# Editing a minibinder against a cyclophilin-like domain

The starting design is a helical, 84-residue minibinder that sits on the strands and loops of a cyclophilin-like domain-containing protein from the Terrabacteria group. All structures and binding outcomes here are computed predictions, with no assay behind them.

Target sequence: MMEANSIKIQVGSHILTATLVENSSAAALKEALTENPITINMRDYDSMEKVGSLGINLPRNDEQITTEAGDIILFQGSAFVIYYAPNSWNFTRLGKIDNVTAAELKEILGDGNVTVTLSLAQE

Starting binder: MKKRKEYLQLMDKLRELMAKGKTYKEKAKIMEKFVEKNLDKVYYYSDLFEDKEVRKELRKRFGKVASRVIYYQEIKVEEYKASQ

Predicted complex (target, then binder):
Amino acid sequence: MMEANSIKIQVGSHILTATLVENSSAAALKEALTENPITINMRDYDSMEKVGSLGINLPRNDEQITTEAGDIILFQGSAFVIYYAPNSWNFTRLGKIDNVTAAELKEILGDGNVTVTLSLAQE
Amino acid sequence: MKKRKEYLQLMDKLRELMAKGKTYKEKAKIMEKFVEKNLDKVYYYSDLFEDKEVRKELRKRFGKVASRVIYYQEIKVEEYKASQ
């Protein structure tokens, strides 16, 4: 069995795959997901990002980052952020959603609040 | 509304301090220190975090990073509530 360094993000009937970076933050996220899926109630900020609490704290690996559509970010060790526009800040990179455009991602995530569920890609 | 004006004056002070940071790492540290130092006030103003006019005024002050400023305050308010 081939194992990928990825997670699933379920949004309603859509299932997105994100490829994780190799750092302690992403590793800790995967470890948490081996215990159970994580459901996140996300809010939208300025039609640039969705953000919500993981409900847990993960190690931080903050860097000065300018985001791209599909980037997934850990903010302050506890917030999960999906970007669909460029923004610059001191962020921890978690990974990037595969095979989506900014327009597709906006359509899938919708306007306003959205609930997503994180899980392991092969489990 | 007088509460809204007071909050935005507090945010003006933050903007002035953050302008001294040369990098986003420095700006983030300045923001974190300011919010933590003023946590009682930030908590008092927390009912304004979803106010549409406040959101517009914060975007004018902070541009694209307004979301980082407001969401950090939300995080700290939630932590404060949990510790009571």
């Amino acid at each position: 069995m081939m194992e990928a360094n990825s997670i699933k993000i379920q949004v309603g009937s859509h299932i997105l795959t994100a490829t994780l970076v190799e750092n302690s933050s992403a590793a800790a996220l995967k470890e948490a997901l081996t215990e159970n899926p994580i459901t996140i109630n996300m809010r939208d900020y300025d039609s640039m990002e969705k953000v919500g609490s993981l409900g847990i704290n993960l190690p931080r690996n903050d860097e000065q980052i300018t985001t791209e559509a599909g980037d997934i970010i850990l903010f302050q060790g506890s917030a999960f952020v999906i970007y669909y526009a460029p923004n610059s800040w001191n962020f921890t990179r978690l990974g990037k959603i595969d095979n989506v455009t900014a327009a597709e991602l906006k359509e899938i995530l919708g306007d306003g609040n959205v609930t997503v569920t994180l899980s392991l890609a092969q489990e | 509304m007088k509460k809204r004006k007071e909050y935005l004056q507090l945010m003006d002070k933050l903007r002035e301090l953050m302008a001294k940071g040369k990098t986003y790492k420095e700006k983030a540290k300045i923001m974190e220190k300011f919010v933590e130092k003023n946590l009682d006030k930030v908590y008092y103003y927390s009912d304004l975090f979803e106010d549409k006019e406040v959101r517009k005024e914060l975007r004018k002050r902070f541009g694209k990073v307004a979301s980082r400023v407001i969401y950090y305050q939300e995080i700290k308010v939630e932590e404060y509530k949990a510790s009571q």

Binder helix 2 gathers around target W89 and N90, while helix 4 lies across target Y45 and F75. Salt bridges reach target R43, D46, E49 and R60. Each mutant makes one binder edit to the parent sequence, meaning the best design so far, and is compared with it.

## E32→F

On binder helix 2, E32 forms a salt bridge with target R60 and a hydrogen bond to target Q76. Phenylalanine comes out far behind in the prediction. The ring rests against Q76 but makes neither polar interaction, which probably accounts for the loss.

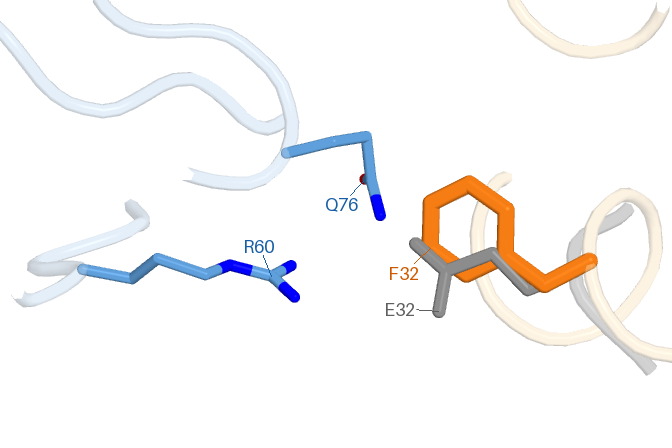
E32→F near target R60 and Q76, with the old side chain gray, the new one orange and target residues blue. These views use one predicted model apiece and draw its polar contacts as dashes; the text follows the consensus of the predictions, so the two can differ.

## A28→L

Binder A28, one turn earlier, sits against target W89 and N90. The calculation strongly disfavors leucine. No reliable pose emerges, so contacts cannot explain the result.

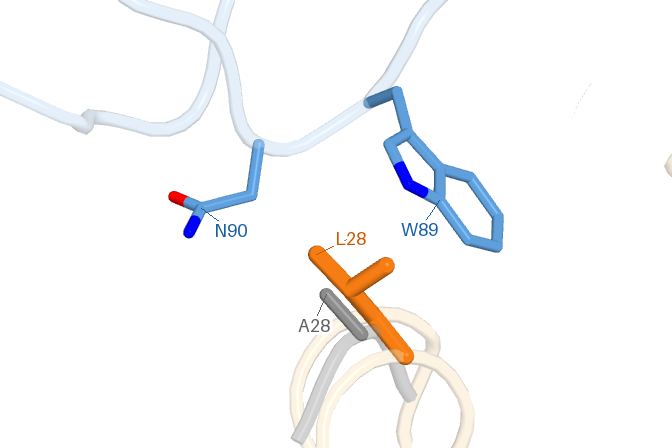
A28→L beside target W89 and N90.

## K25→N

Also on helix 2, binder K25 leans on target N90. This edit is expected to hurt. Asparagine still touches N90, so the contacts offer no clear cause, though its weaker helix preference may matter.

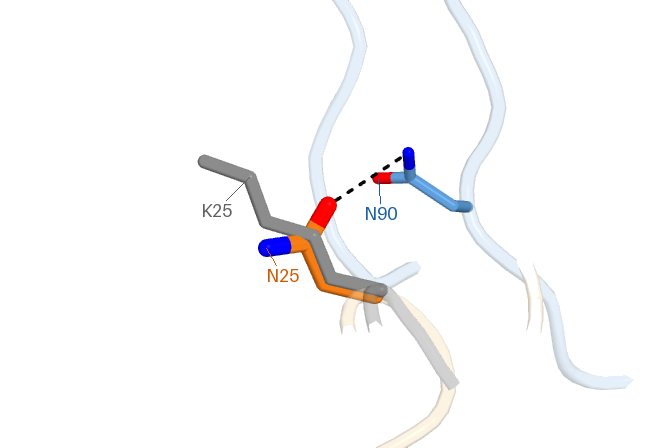
K25→N with target N90.

## I75→Y

Binder I75, on helix 4, packs against target F75 and Q76. Tyrosine is predicted to impair binding. It keeps only Q76, while binder Y72 loses target F75 and binder R55 loses target Y45. The larger ring may unsettle the surrounding packing.

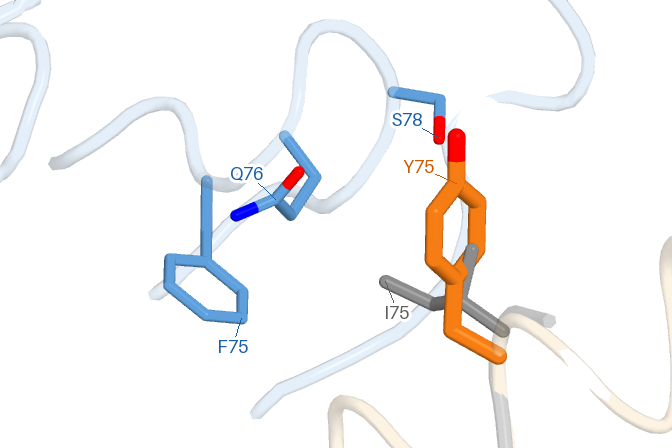
I75→Y near target F75, Q76 and S78.

## M31→W

Binder M31 is one of the helix 2 residues surrounding target W89. The mutant comes out far behind in the prediction. Tryptophan touches both target F75 and W89, but binder R68 loses its contact with W89. The rigid ring plausibly crowds a space that suits flexible methionine.

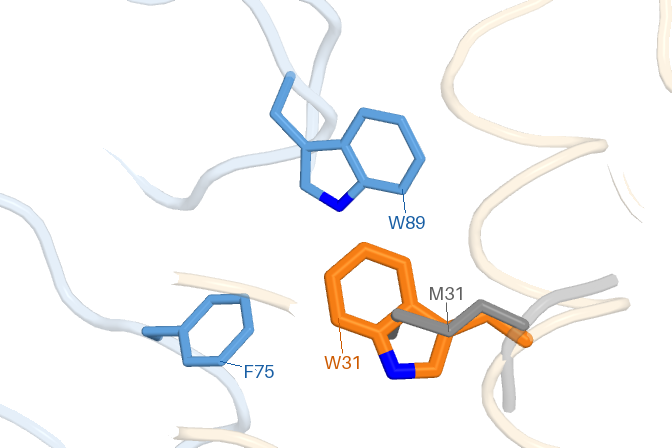
M31→W with target F75 and W89.

## A28→I

The parent sequence still has A28 against target W89 and N90. Isoleucine is expected to hurt badly. As with leucine, the pose is too uncertain to interpret, though a branched hydrocarbon may be a poor match here.

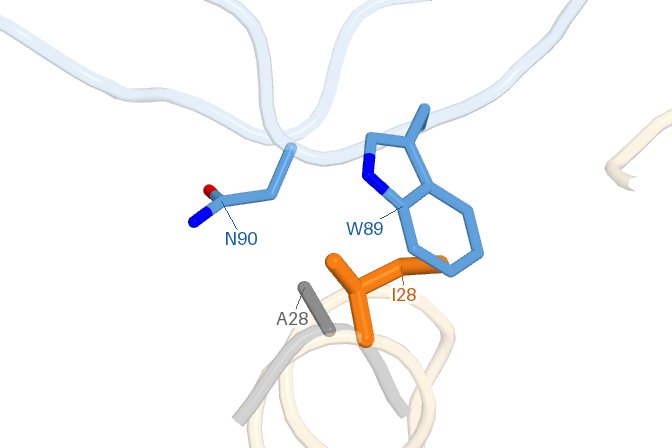
A28→I, overlaid on the parent sequence's pose, beside target W89 and N90.

## A28→E

Glutamate now replaces the same alanine next to target W89 and N90. It is predicted to improve binding, and this mutant becomes the parent sequence.

E28 keeps the packing against W89, hydrogen-bonds to target Q76, W89 and N90, and takes over the salt bridge to target R60 from binder E32. These gains apparently outweigh the nearby negative charge of target D62. There seems to be room for a longer side chain, provided its tip satisfies the polar groups around it.

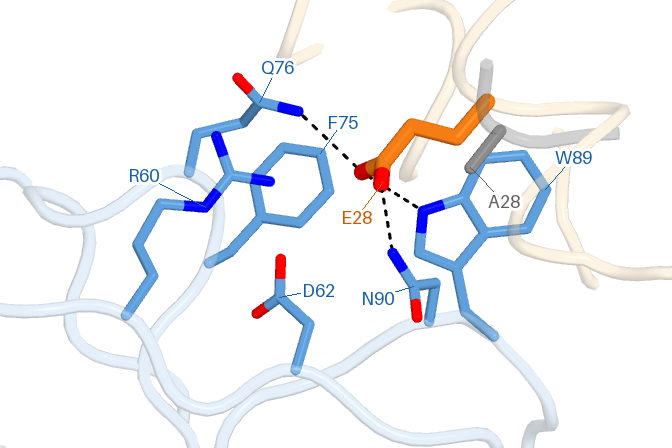
A28→E among target R60, D62, Q76, W89 and N90.

## Y71→V

On helix 4, binder Y71 contacts target Y45, V51, F75 and A79 and hydrogen-bonds to the backbone of target S53. Valine comes out ahead in the prediction and joins E28 in the parent sequence.

V71 retains only target Y45, V51 and F75, and binder Y24 loses its backbone hydrogen bond to target Q64. Those losses do not explain a gain. Perhaps a compact side chain fits this hydrophobic patch with less strain.

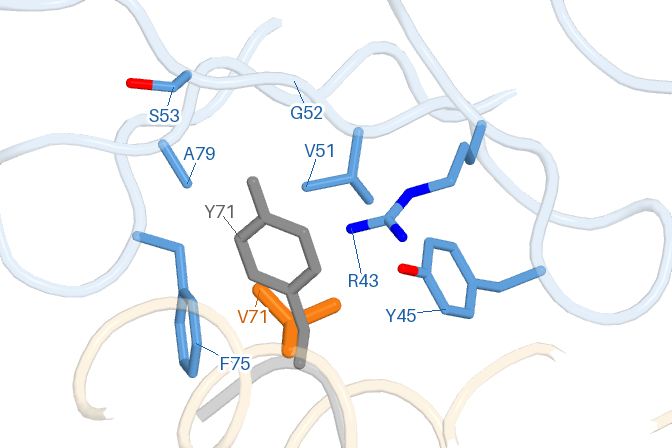
Y71→V with target Y45, V51, S53, F75 and A79.

## K76→M

Binder K76, on helix 4, has no lasting contact with the target. The prediction barely moves with methionine, and lysine stays. The new side chain finds no steady partner either, which likely explains the indifference.

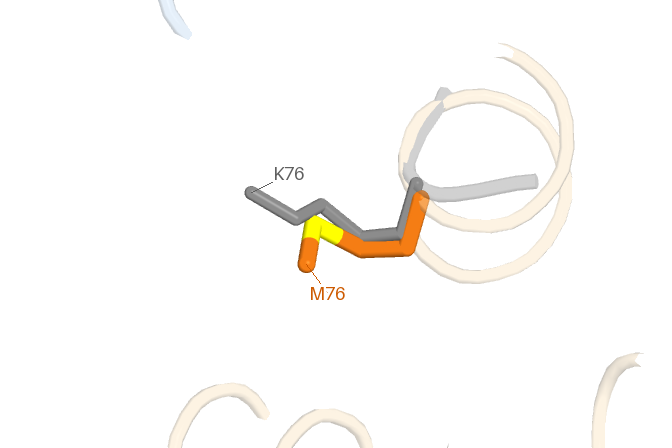
K76→M, with no target residue close enough to draw.

## E28→K

This edit reverses the charge of binder E28, which pairs with target R60 and hydrogen-bonds to target Q76, W89 and N90. It is heavily disfavored by the calculation. Lysine forms a salt bridge with target D62 and touches W89 and N90, but it loses the hydrogen bonds and puts a positive charge near R60. Pairing with D62 appears to be a poor substitute.

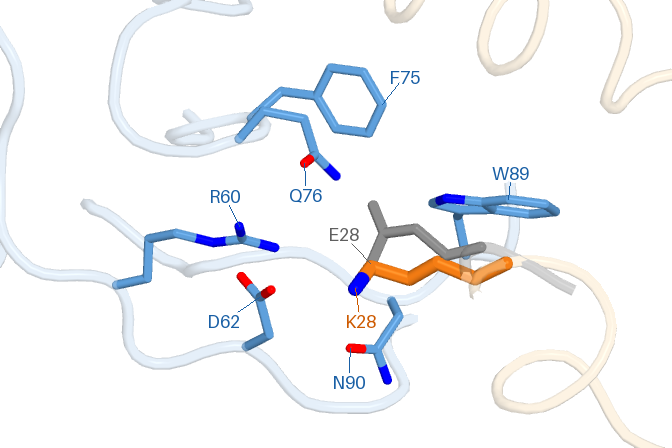
E28→K among target R60, D62, Q76, W89 and N90.

## Y24→A

Binder Y24, on helix 2, lies against target Q64, S88 and W89. Alanine comes out about level in the prediction and is not kept. It touches target W89 and N90 and regains the backbone hydrogen bond to Q64, while binder M31 loses W89. These changes may cancel, suggesting that the ring is dispensable.

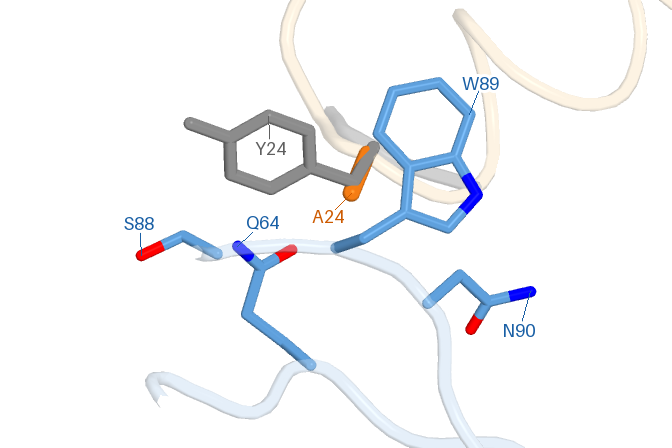
Y24→A near target Q64, S88, W89 and N90.

## S67→I

On helix 4, binder S67 touches target Y45 and hydrogen-bonds to target E49. The calculation disfavors isoleucine. It contacts target Y45, D46, M48 and E49, and binder R68 gains a hydrogen bond to target Y83. However, the serine's hydrogen bond disappears, as does the one from binder K64's backbone to target N87. Covering acidic groups with hydrocarbon probably costs more than the added packing returns.

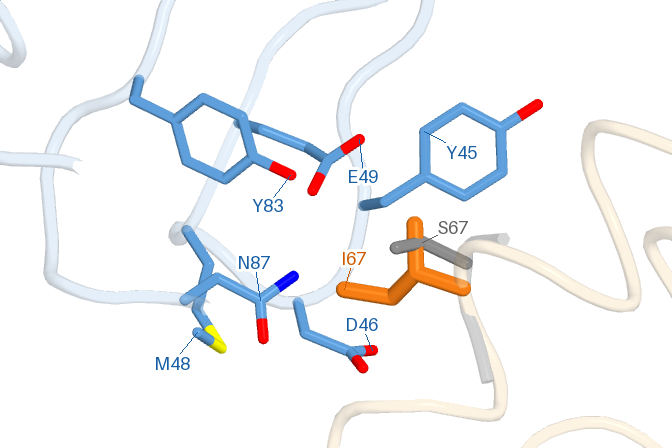
S67→I with target Y45, D46, M48, E49, Y83 and N87.

## D40→E

Binder D40, on helix 2, lacks a steady target partner. Predicted binding is essentially unchanged by glutamate, so aspartate remains. The edit preserves the charge and adds no lasting contact, presumably leaving the interface as it is.

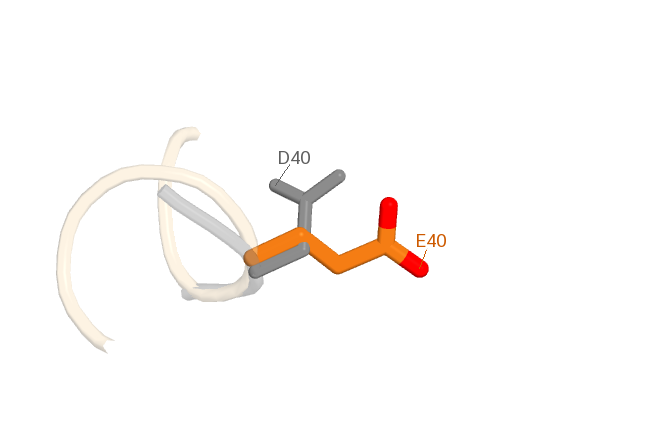
D40→E, with no target residue in drawing range.

## K3→L

Binder K3, early in helix 1, makes no persistent target contact. Leucine is expected to neither help nor hurt, and is not carried forward. It also stays out of the interface, so this charge seems to matter little.

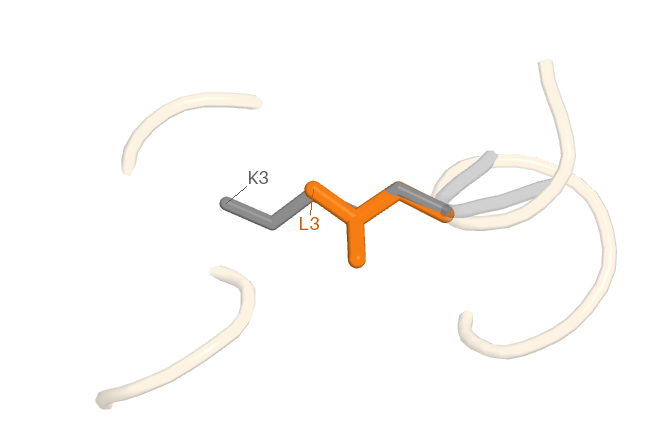
K3→L, with no target residue near enough to show.

## E28→W

Tryptophan replaces the binder glutamate that links target R60, Q76, W89 and N90. The edit is predicted to impair binding severely. The ring packs against target F75 and W89, but the polar network is gone. Binder M18 also loses target W89, and binder Y24 loses target Q64 and S88. New contacts from binder E50 to target N113 and binder I75 to target A79 apparently cannot compensate.

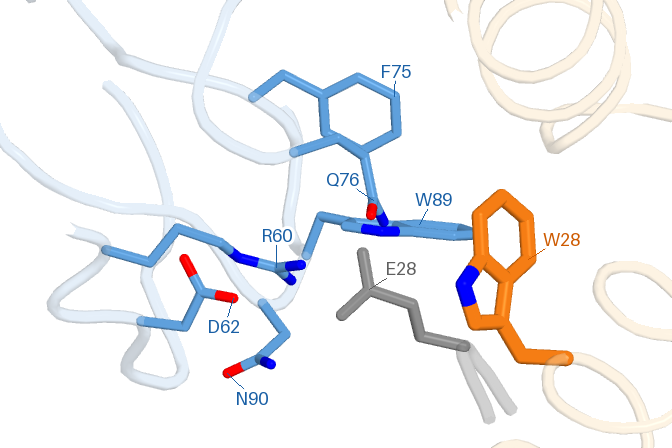
E28→W among target R60, F75, Q76, W89 and N90.

## I75→W

Binder I75 still rests on target F75 and Q76. With tryptophan, the mutant falls behind in the prediction. The ring contacts target S53, S78 and A79 instead, and binder Y72 loses target F75. Both aromatic replacements give up the same F75 contacts, suggesting that isoleucine's shape helps preserve them.

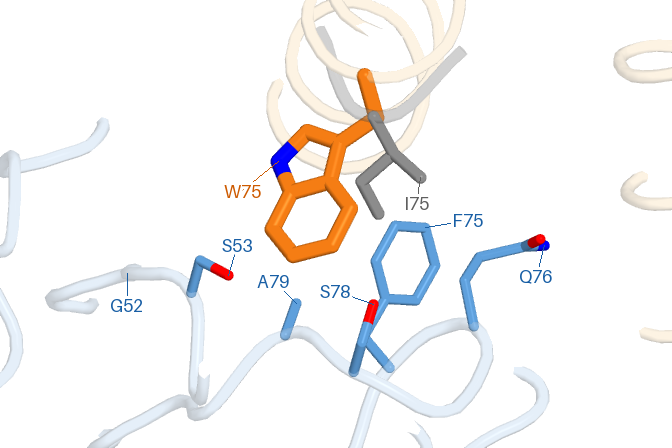
I75→W near target S53, F75, Q76, S78 and A79.

## R59→D

On helix 3, binder R59 lies against target D46 and forms a salt bridge with it. Aspartate is expected to hurt. It places a negative charge close to D46, likely turning attraction into repulsion.

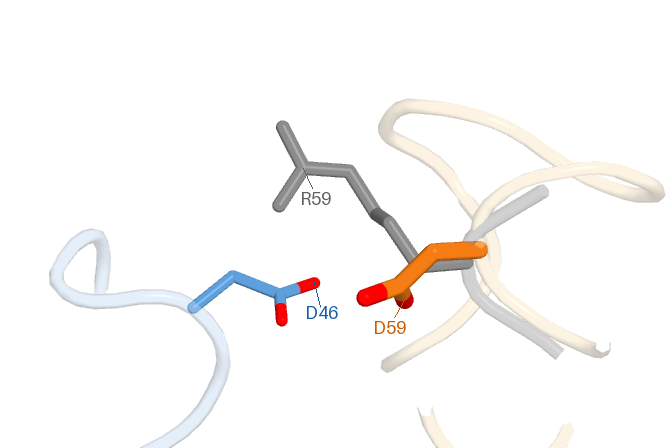
R59→D beside target D46.

## The design with A28→E and Y71→V

The best design overall carries A28→E and Y71→V. It comes out far ahead of the start in the prediction, with a confidently modelled interface.

Final binder: MKKRKEYLQLMDKLRELMAKGKTYKEKEKIMEKFVEKNLDKVYYYSDLFEDKEVRKELRKRFGKVASRVIVYQEIKVEEYKASQ

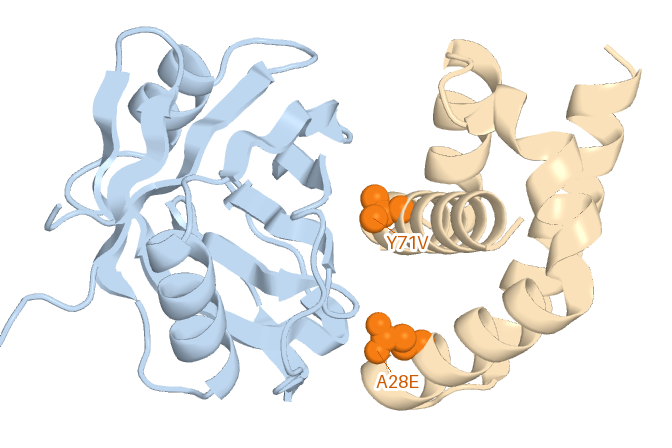
The final complex, with the target pale blue, the binder pale orange and the changed side chains, E28 and V71, as orange spheres.

## What this target wants from a binder

On binder helix 2, the predictions favor glutamate at 28 to engage target R60, Q76, W89 and N90, with flexible M31 against W89. They also prefer E32 to phenylalanine and K25 to asparagine, although the comparisons at 25, 31 and 32 all have alanine at 28.

On binder helix 4, they favor compact hydrophobic residues, V71 and I75, against target F75, and small, polar S67 facing target E49. Binder position 59 is best left positive opposite target D46. Binder R68 and E74 form salt bridges to target E49 and R43, respectively, but are untested, while the edits at 3, 24, 40 and 76 make little difference.

The predictions argue against bulky hydrophobic or positive side chains at binder position 28, large rings at 31 and 75, and trading the polar contacts at 32 or 67 for hydrophobic packing.